The target is a bacterial PilZ domain-containing protein.

Target sequence: MSEPRLVPAPISISFSEADLDLENYEREFQSLSESDDDPIAQWLKLAKARGEASESDPVLLNLLVELHRKVDALEAFLKNETPKRVSLTTEEDIEGIGFEHFKLKQPALEVGKTYYGRIEMPVHPKRDVGVFFKAQSPTLAKFTRIHERDEKEWASYMTARERVLIRELREKKN

Starting nanobody, numbered sequentially along the chain: QVQLVESGGGLVQAGGSLRLSCAASGSVDSFSYSGWYRQAPGKQRELVAAISSFGTTFYADSVKGRFTLSRDNAKNTVYLQMNSLKPEDTAVYYCNVEDDGEYWGQGTQVTVSS

Computed backbone of the complex, before any changes:
Amino acid sequence: MSEPRLVPAPISISFSEADLDLENYEREFQSLSESDDDPIAQWLKLAKARGEASESDPVLLNLLVELHRKVDALEAFLKNETPKRVSLTTEEDIEGIGFEHFKLKQPALEVGKTYYGRIEMPVHPKRDVGVFFKAQSPTLAKFTRIHERDEKEWASYMTARERVLIRELREKKN
Amino acid sequence: QVQLVESGGGLVQAGGSLRLSCAASGSVDSFSYSGWYRQAPGKQRELVAAISSFGTTFYADSVKGRFTLSRDNAKNTVYLQMNSLKPEDTAVYYCNVEDDGEYWGQGTQVTVSS
Repeated sequence: MSEPRLVPAPISISFSEADLDLENYEREFQSLSESDDDPIAQWLKLAKARGEASESDPVLLNLLVELHRKVDALEAFLKNETPKRVSLTTEEDIEGIGFEHFKLKQPALEVGKTYYGRIEMPVHPKRDVGVFFKAQSPTLAKFTRIHERDEKEWASYMTARERVLIRELREKKN
Repeated sequence: QVQLVESGGGLVQAGGSLRLSCAASGSVDSFSYSGWYRQAPGKQRELVAAISSFGTTFYADSVKGRFTLSRDNAKNTVYLQMNSLKPEDTAVYYCNVEDDGEYWGQGTQVTVSS
């Protein structure tokens, strides 16, 4: 039985069985996607639905939203507040990645079980990606839930890793 | 076991359009990752467009805005609408499906004349 296409990638994943603390994993998963609407963006969205923003300059409204975001970020920095991450029981290195899969270097999964995991993507700035996945083998996992932005970033990363591998295979080491 | 049948390739003038189809048969789980790769003579195979089991679409930068991928899950068929074709789009286009394994079609030639 063949496996999906995988390319080597120097990343790791932290994970736990989903049932251990599903409510908190679900909360973190939702918070780790694309930025949630902040309060001012949500207020503006609701105001537009009620017709209350139709008389305002859209450029000015956007600038006010951006200003509010900058003030919130500064407030968080001044209060020394950082996002808390749920504790996960296991951390493993990844041997290879596919578009909807990853393979661990060590067997750590029970076939058929569902897990919640967190991957720190090697992007600038660093960003955590939350995923739910199901074990297809003790090392092979398939995503069951991933946010669209994160899926696109994952696919872009996989493609970049494939290009690096191809280039390295063509170059001679002397 | 999955079998893939590609169609819709051919010769077209630059600026023209083609629509490729890839029908999957056999034991196919719904919502498989699927899409299209292409390979020009002397070049490596590259991803053109793909759609995930989640419905998310991916496009190579060289084809964004010109190519549109869609999928009919009832027919297990993936379509690639190629508009504003350029001579550099000339290649053999391969359908690819990934489910419990990796499956490829036989390839269909697309030739874009200037």

All structures and binding effects described here are predictions from computer-modelled interfaces, not measurements.

Problem: In the binder's CDR2, S52 hydrogen-bonds to target E151. What does S52T do?

Solution: It brings a large predicted loss, and the model cannot place the binder reliably. Threonine keeps the hydroxyl, so its extra methyl may crowd the site. The starting design remains the baseline.

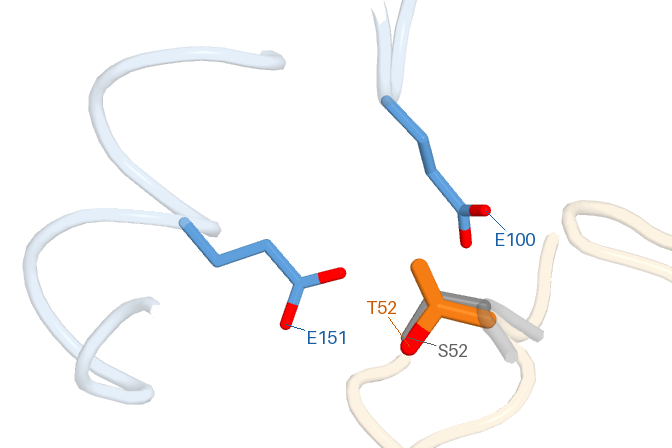
S52T overlaid on the earlier pose near target E100 and E151, with the old side chain gray, the new one orange and target residues blue. The close-ups each come from a single predicted structure, whose polar contacts are dashed; the discussion ignores those that don't recur across predictions.

Problem: Binder F58, also in CDR2, rests against the target's helical residues E151, K152 and A155. How does F58W fare?

Solution: The result is a predicted loss, with an uncertain pose. Tryptophan's double ring may be too bulky for this patch.

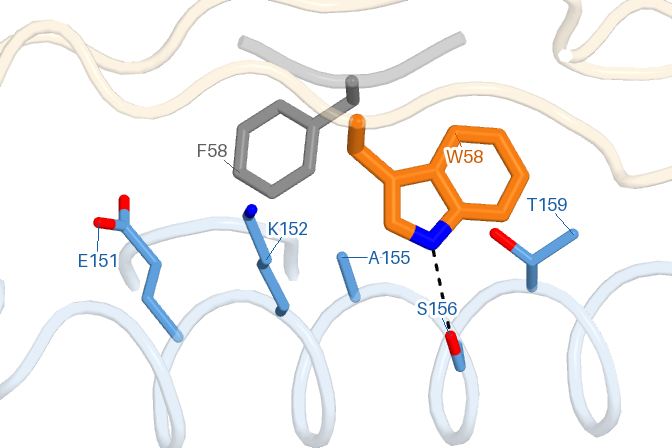
F58W beside target E151, K152, A155, S156 and T159.

Problem: What if F58V puts a smaller side chain against those same target residues?

Solution: The predicted loss is large, and no dependable pose emerges. Valine is hydrophobic too, but probably cannot cover the helix as a phenyl ring does.

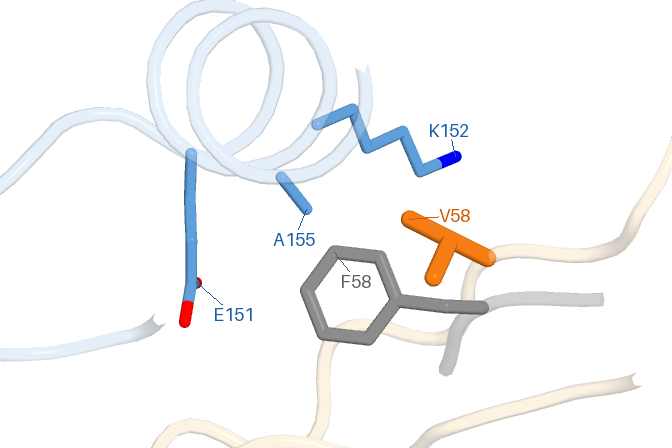
F58V with target E151, K152 and A155.

Problem: S52V removes the hydroxyl that bonds to target E151. E98D and E102D shorten CDR3 residues that graze target P4 and R5, and S2, E3 and R5, respectively. What follows?

Solution: A large predicted loss follows, without a clear binding mode. Valine cannot make serine's hydrogen bond, though the trial does not separate the substitutions.

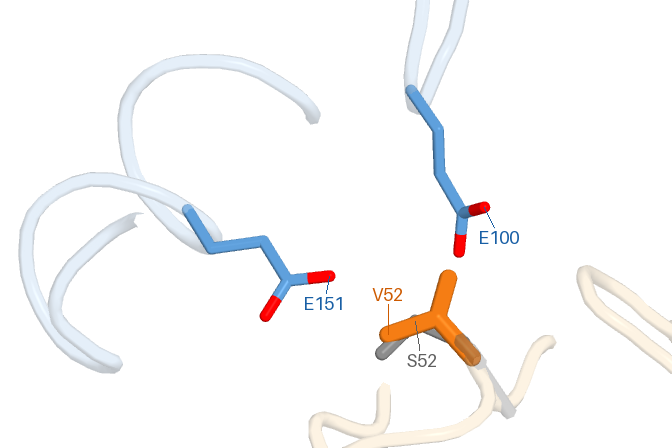
S52V on the earlier pose, near target E100 and E151.

Problem: Binder S53 hydrogen-bonds to target E100, F54 nestles against target F143, T144, I146 and E151, and G101 brushes target S2 and E3. How do S53T, F54D and G101R perform together?

Solution: They produce a large predicted loss and an unresolved pose. Putting a charge in place of the F54 ring is a plausible cause, but any of them could contribute.

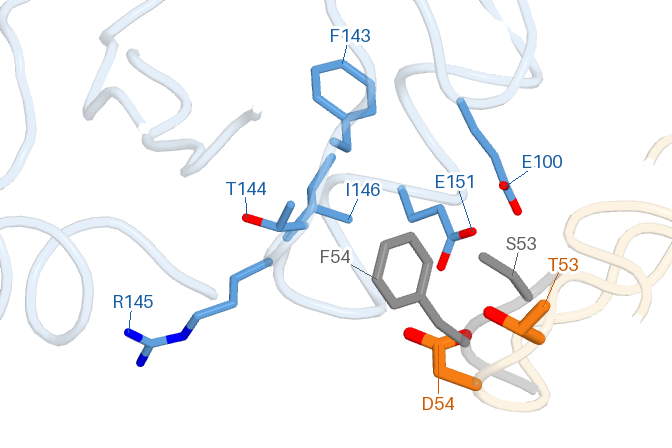
F54D and S53T on the earlier pose, among target E100, F143, T144, I146 and E151.

Problem: Consider S53M, T56V and T57S in CDR2. S53 bonds to target E100, T56 bonds to E151 and leans on K152, and T57 only skims K152. What happens?

Solution: Predicted binding suffers a large loss, and the placement is unreliable. Removing the hydroxyls at 53 and 56 may cost the loop its grip on the target's glutamates.

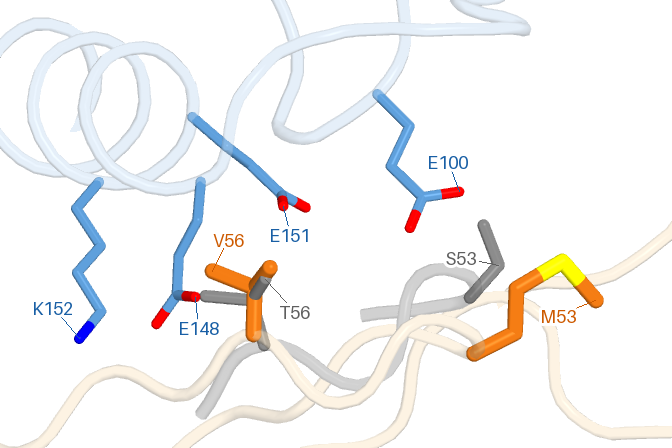
T56V and S53M on the earlier pose, with target E100, E148, E151 and K152.

Problem: Binder T57 has only that faint contact with target K152. What does T57L do alone?

Solution: It gives a large predicted gain and becomes the baseline. Leucine still hardly reaches K152, and the new contacts appear in CDR3: binder E98 forms a salt bridge with target R5, and the backbone of E102 hydrogen-bonds to that of target E3. The effect may be indirect, since local contacts do not explain it.

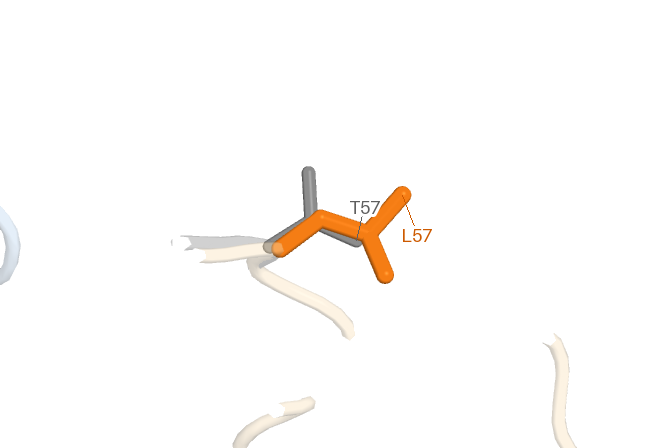
T57L, with no target residue near enough to draw.

Problem: Binder Y33, in CDR1, lies against target F99 and E100. E98 bonds to target R5 through both charge and a backbone hydrogen bond, while E102 touches R5 and bonds to E3's backbone. What comes of Y33F, E98Q and E102D?

Solution: The trio earns a predicted gain and is carried forward as the baseline. F33 keeps the same neighbours, Q98 settles against target R5 and F99, and D102 now supplies the salt bridge to R5. This arrangement may suit the arginine better, but no single substitution can be credited.

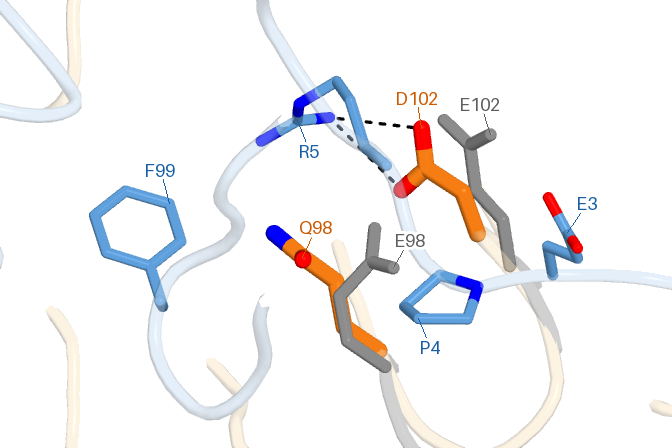
E102D and E98Q with target E3, P4, R5 and F99.

Problem: Binder S52 still hydrogen-bonds to target E151. How does the positively charged S52R compare?

Solution: The model returns a large predicted loss and no trustworthy pose. Arginine could pair with glutamate in principle, but there is probably too little room.

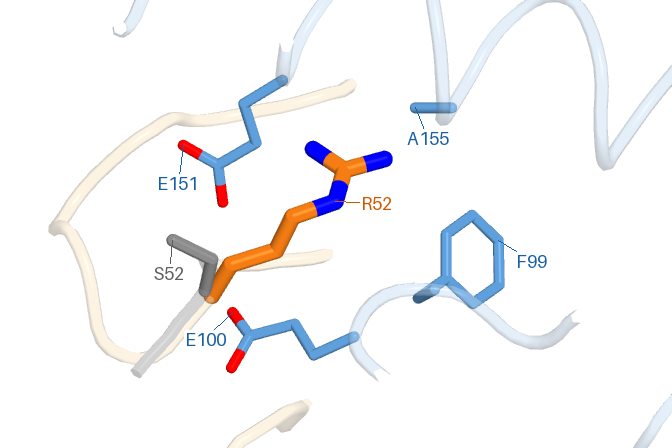
S52R near target F99, E100, E151 and A155.

Problem: Binder D100, in CDR3, shares a backbone hydrogen bond with target E3. What is the effect of D100Q?

Solution: Predicted binding is essentially unchanged, so the baseline keeps D100. Glutamine makes the same bond, as expected for a contact that uses no side-chain atoms.

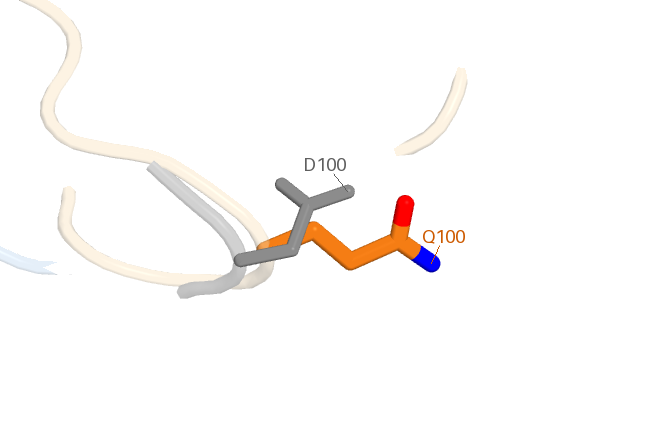
D100Q, with no target residue within drawing range.

Problem: Binder Y103, in CDR3, just grazes target S2. What happens with Y103F?

Solution: There is neither a clear predicted gain nor a loss, and the baseline stands. F103 has no lasting target contact, while binder Q44 now meets target I166. The hydroxyl seems to matter little.

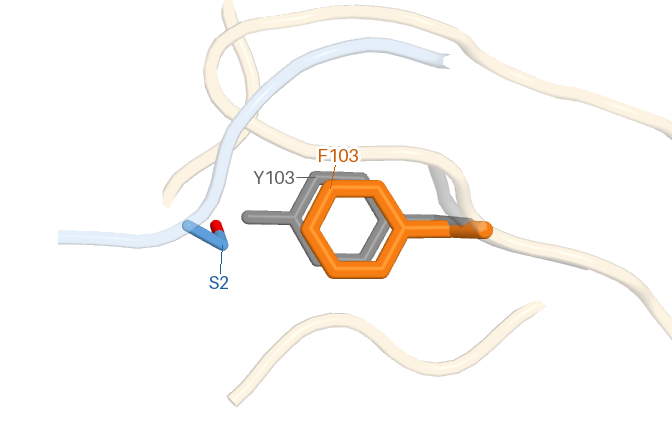
Y103F and target S2.

Problem: Binder F33 contacts target F99 and E100, T56 bonds to E151 and touches E148 and K152, and G101 skims S2, E3 and P4. How do F33Y, T56P and G101R fare?

Solution: Together they cause a large predicted loss, leaving the pose in doubt. Proline removes the hydroxyl and constrains CDR2, making it a suspect, though it is not tested alone.

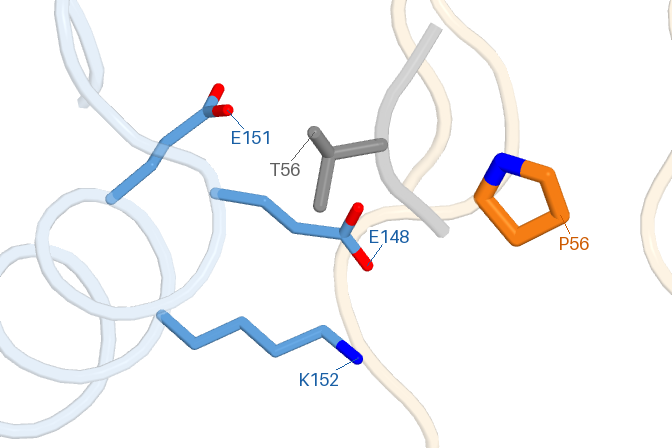
T56P on the earlier pose, beside target E148, E151 and K152.

Problem: Binder F54 sits against target F143, T144, I146 and E151. What does F54D do by itself?

Solution: This substitution is enough for a large predicted loss, with no settled pose. Aspartate likely gives up hydrophobic packing while bringing a negative charge close to E151.

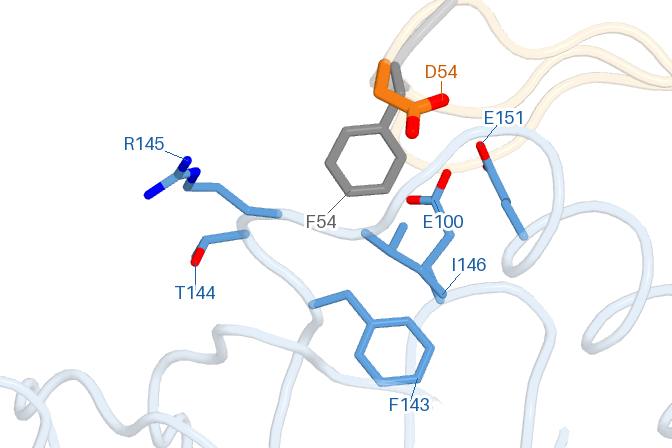
F54D on the earlier pose, among target F143, T144, I146 and E151.

Problem: Binder S53 bonds to target E100, Q98 rests on R5 and F99, and G101 brushes S2, E3 and P4. What about S53N, Q98Y and G101H?

Solution: The outcome is a large predicted loss. Y98 touches target P4, R5, G98 and F99 and bonds to the backbones of R5 and F99, while binder H101 meets target S2. Binder Q44 also reaches target I166, and binder D100 bonds to target Q136. However, N53 keeps only the backbone bond to target E100. Losing serine's side-chain bond may matter, but the added contacts leave the result hard to explain.

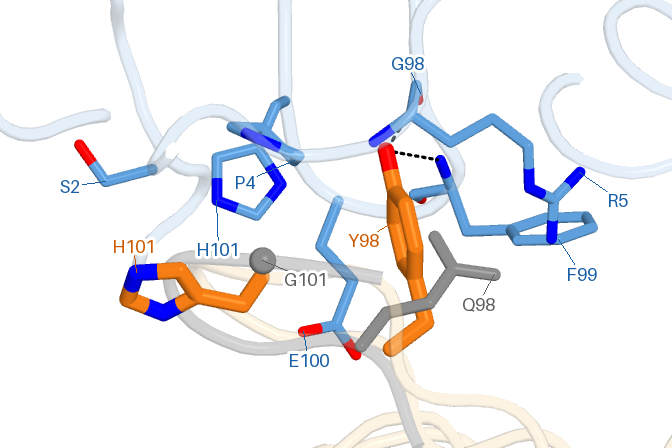
Q98Y and G101H with target S2, P4, R5, G98 and F99.

Problem: S52N and S53T alter the serines that bond to target E151 and E100, and Q98N shortens the residue lying on target R5 and F99. How does this combination do?

Solution: It shows a large predicted loss and cannot be placed with confidence. All remain polar, so size and geometry may matter more than polarity alone.

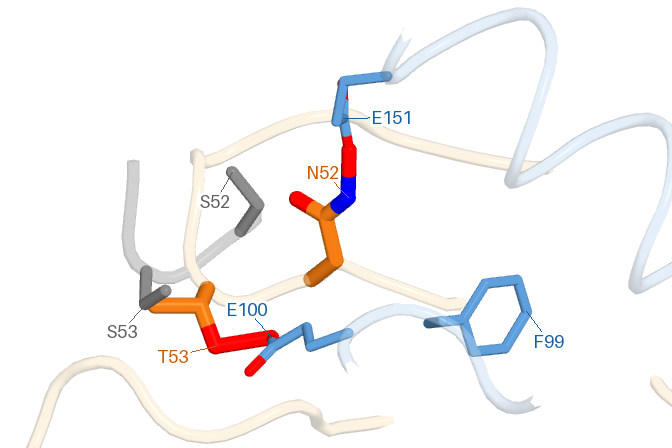
S53T and S52N near target F99, E100 and E151.

Problem: What if S52H offers target E151 an imidazole in place of serine's hydrogen-bonding hydroxyl?

Solution: A large predicted loss results, again with an uncertain pose. Every replacement tried here is bigger than serine, which suggests a tight space.

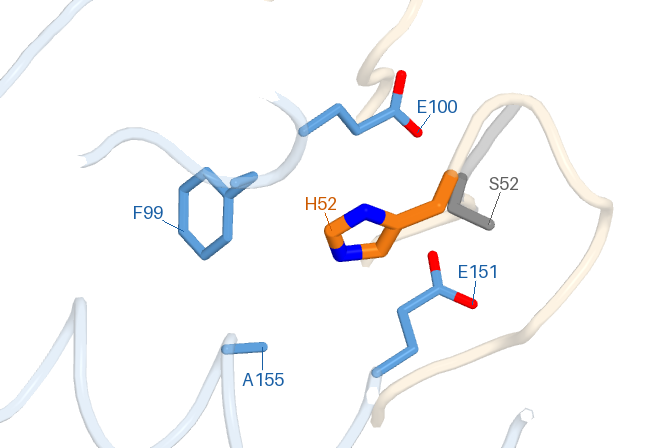
S52H on the earlier pose, with target F99, E100, E151 and A155.

Problem: Binder L57 skims target K152, F58 covers E151, K152 and A155, and Q98 contacts R5 and F99. What do L57T, F58D and Q98E yield?

Solution: They yield a large predicted loss and no reliable pose. L57T undoes an earlier predicted gain, and F58D trades the ring for a charge near E151, so both may contribute.

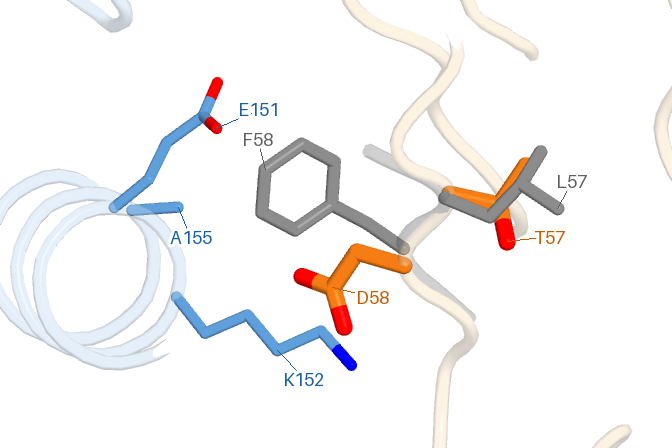
F58D and L57T on the earlier pose, beside target E151, K152 and A155.

Problem: Binder S53 bonds to target E100, Q98 lies on target R5 and F99, and binder D100 bonds to target E3's backbone. How do S53R, Q98D and D100G compare?

Solution: The set incurs a large predicted loss. R53 forms a salt bridge with target E100 and bonds to F143's backbone, but also presses against the like-charged K142. D98 only grazes target P4, R5 and F99, while G100 keeps the backbone bond. Repulsion and thinner packing may outweigh the new bridge.

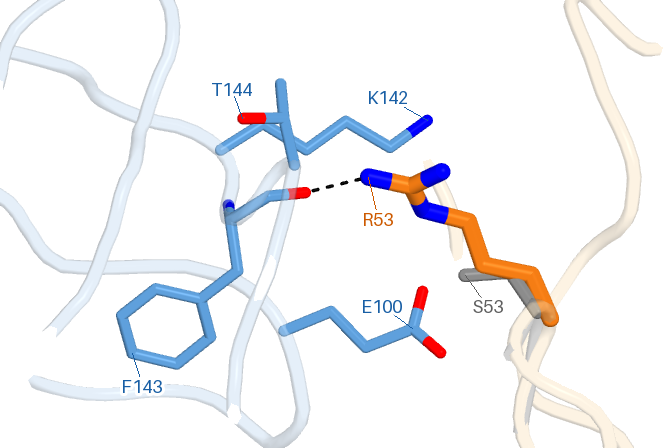
S53R with target E100, K142, F143 and T144.

The best design overall carries Y33F, T57L, E98Q and E102D. It shows a large predicted gain over the start, with a confidently modelled interface.

Final sequence: QVQLVESGGGLVQAGGSLRLSCAASGSVDSFSFSGWYRQAPGKQRELVAAISSFGTLFYADSVKGRFTLSRDNAKNTVYLQMNSLKPEDTAVYYCNVQDDGDYWGQGTQVTVSS

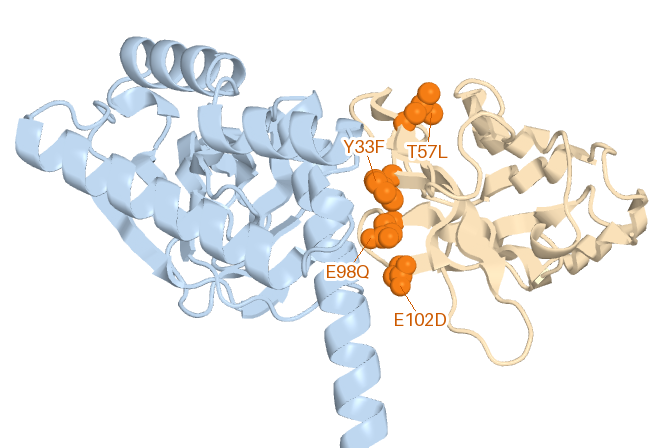
The final complex, with the target pale blue, the binder pale orange and the substituted side chains as orange spheres.

Against this target, the predictions favor a CDR2 with small hydroxyl side chains and phenyl rings. Binder S52 and T56 hydrogen-bond to target E151, and S53 to target E100. F54 covers the patch around target F143 and I146, and F58 lies along the helix at K152 and A155. Leucine is preferred to threonine at 57, despite little direct contact.

Around target R5 and F99, the predictions favor binder F33, Q98 and D102 as a set, combining aromatic packing, a neutral polar side chain and a salt bridge. Framework residues Y37 and W104 also hold R5. Binder position 100 tolerates glutamine, and 103 tolerates phenylalanine.

The predictions argue against enlarging S52, putting an acid at 54, or swapping F58 for tryptophan or valine. Replacing S53 or T56 also looks risky, although those substitutions appear only in combinations.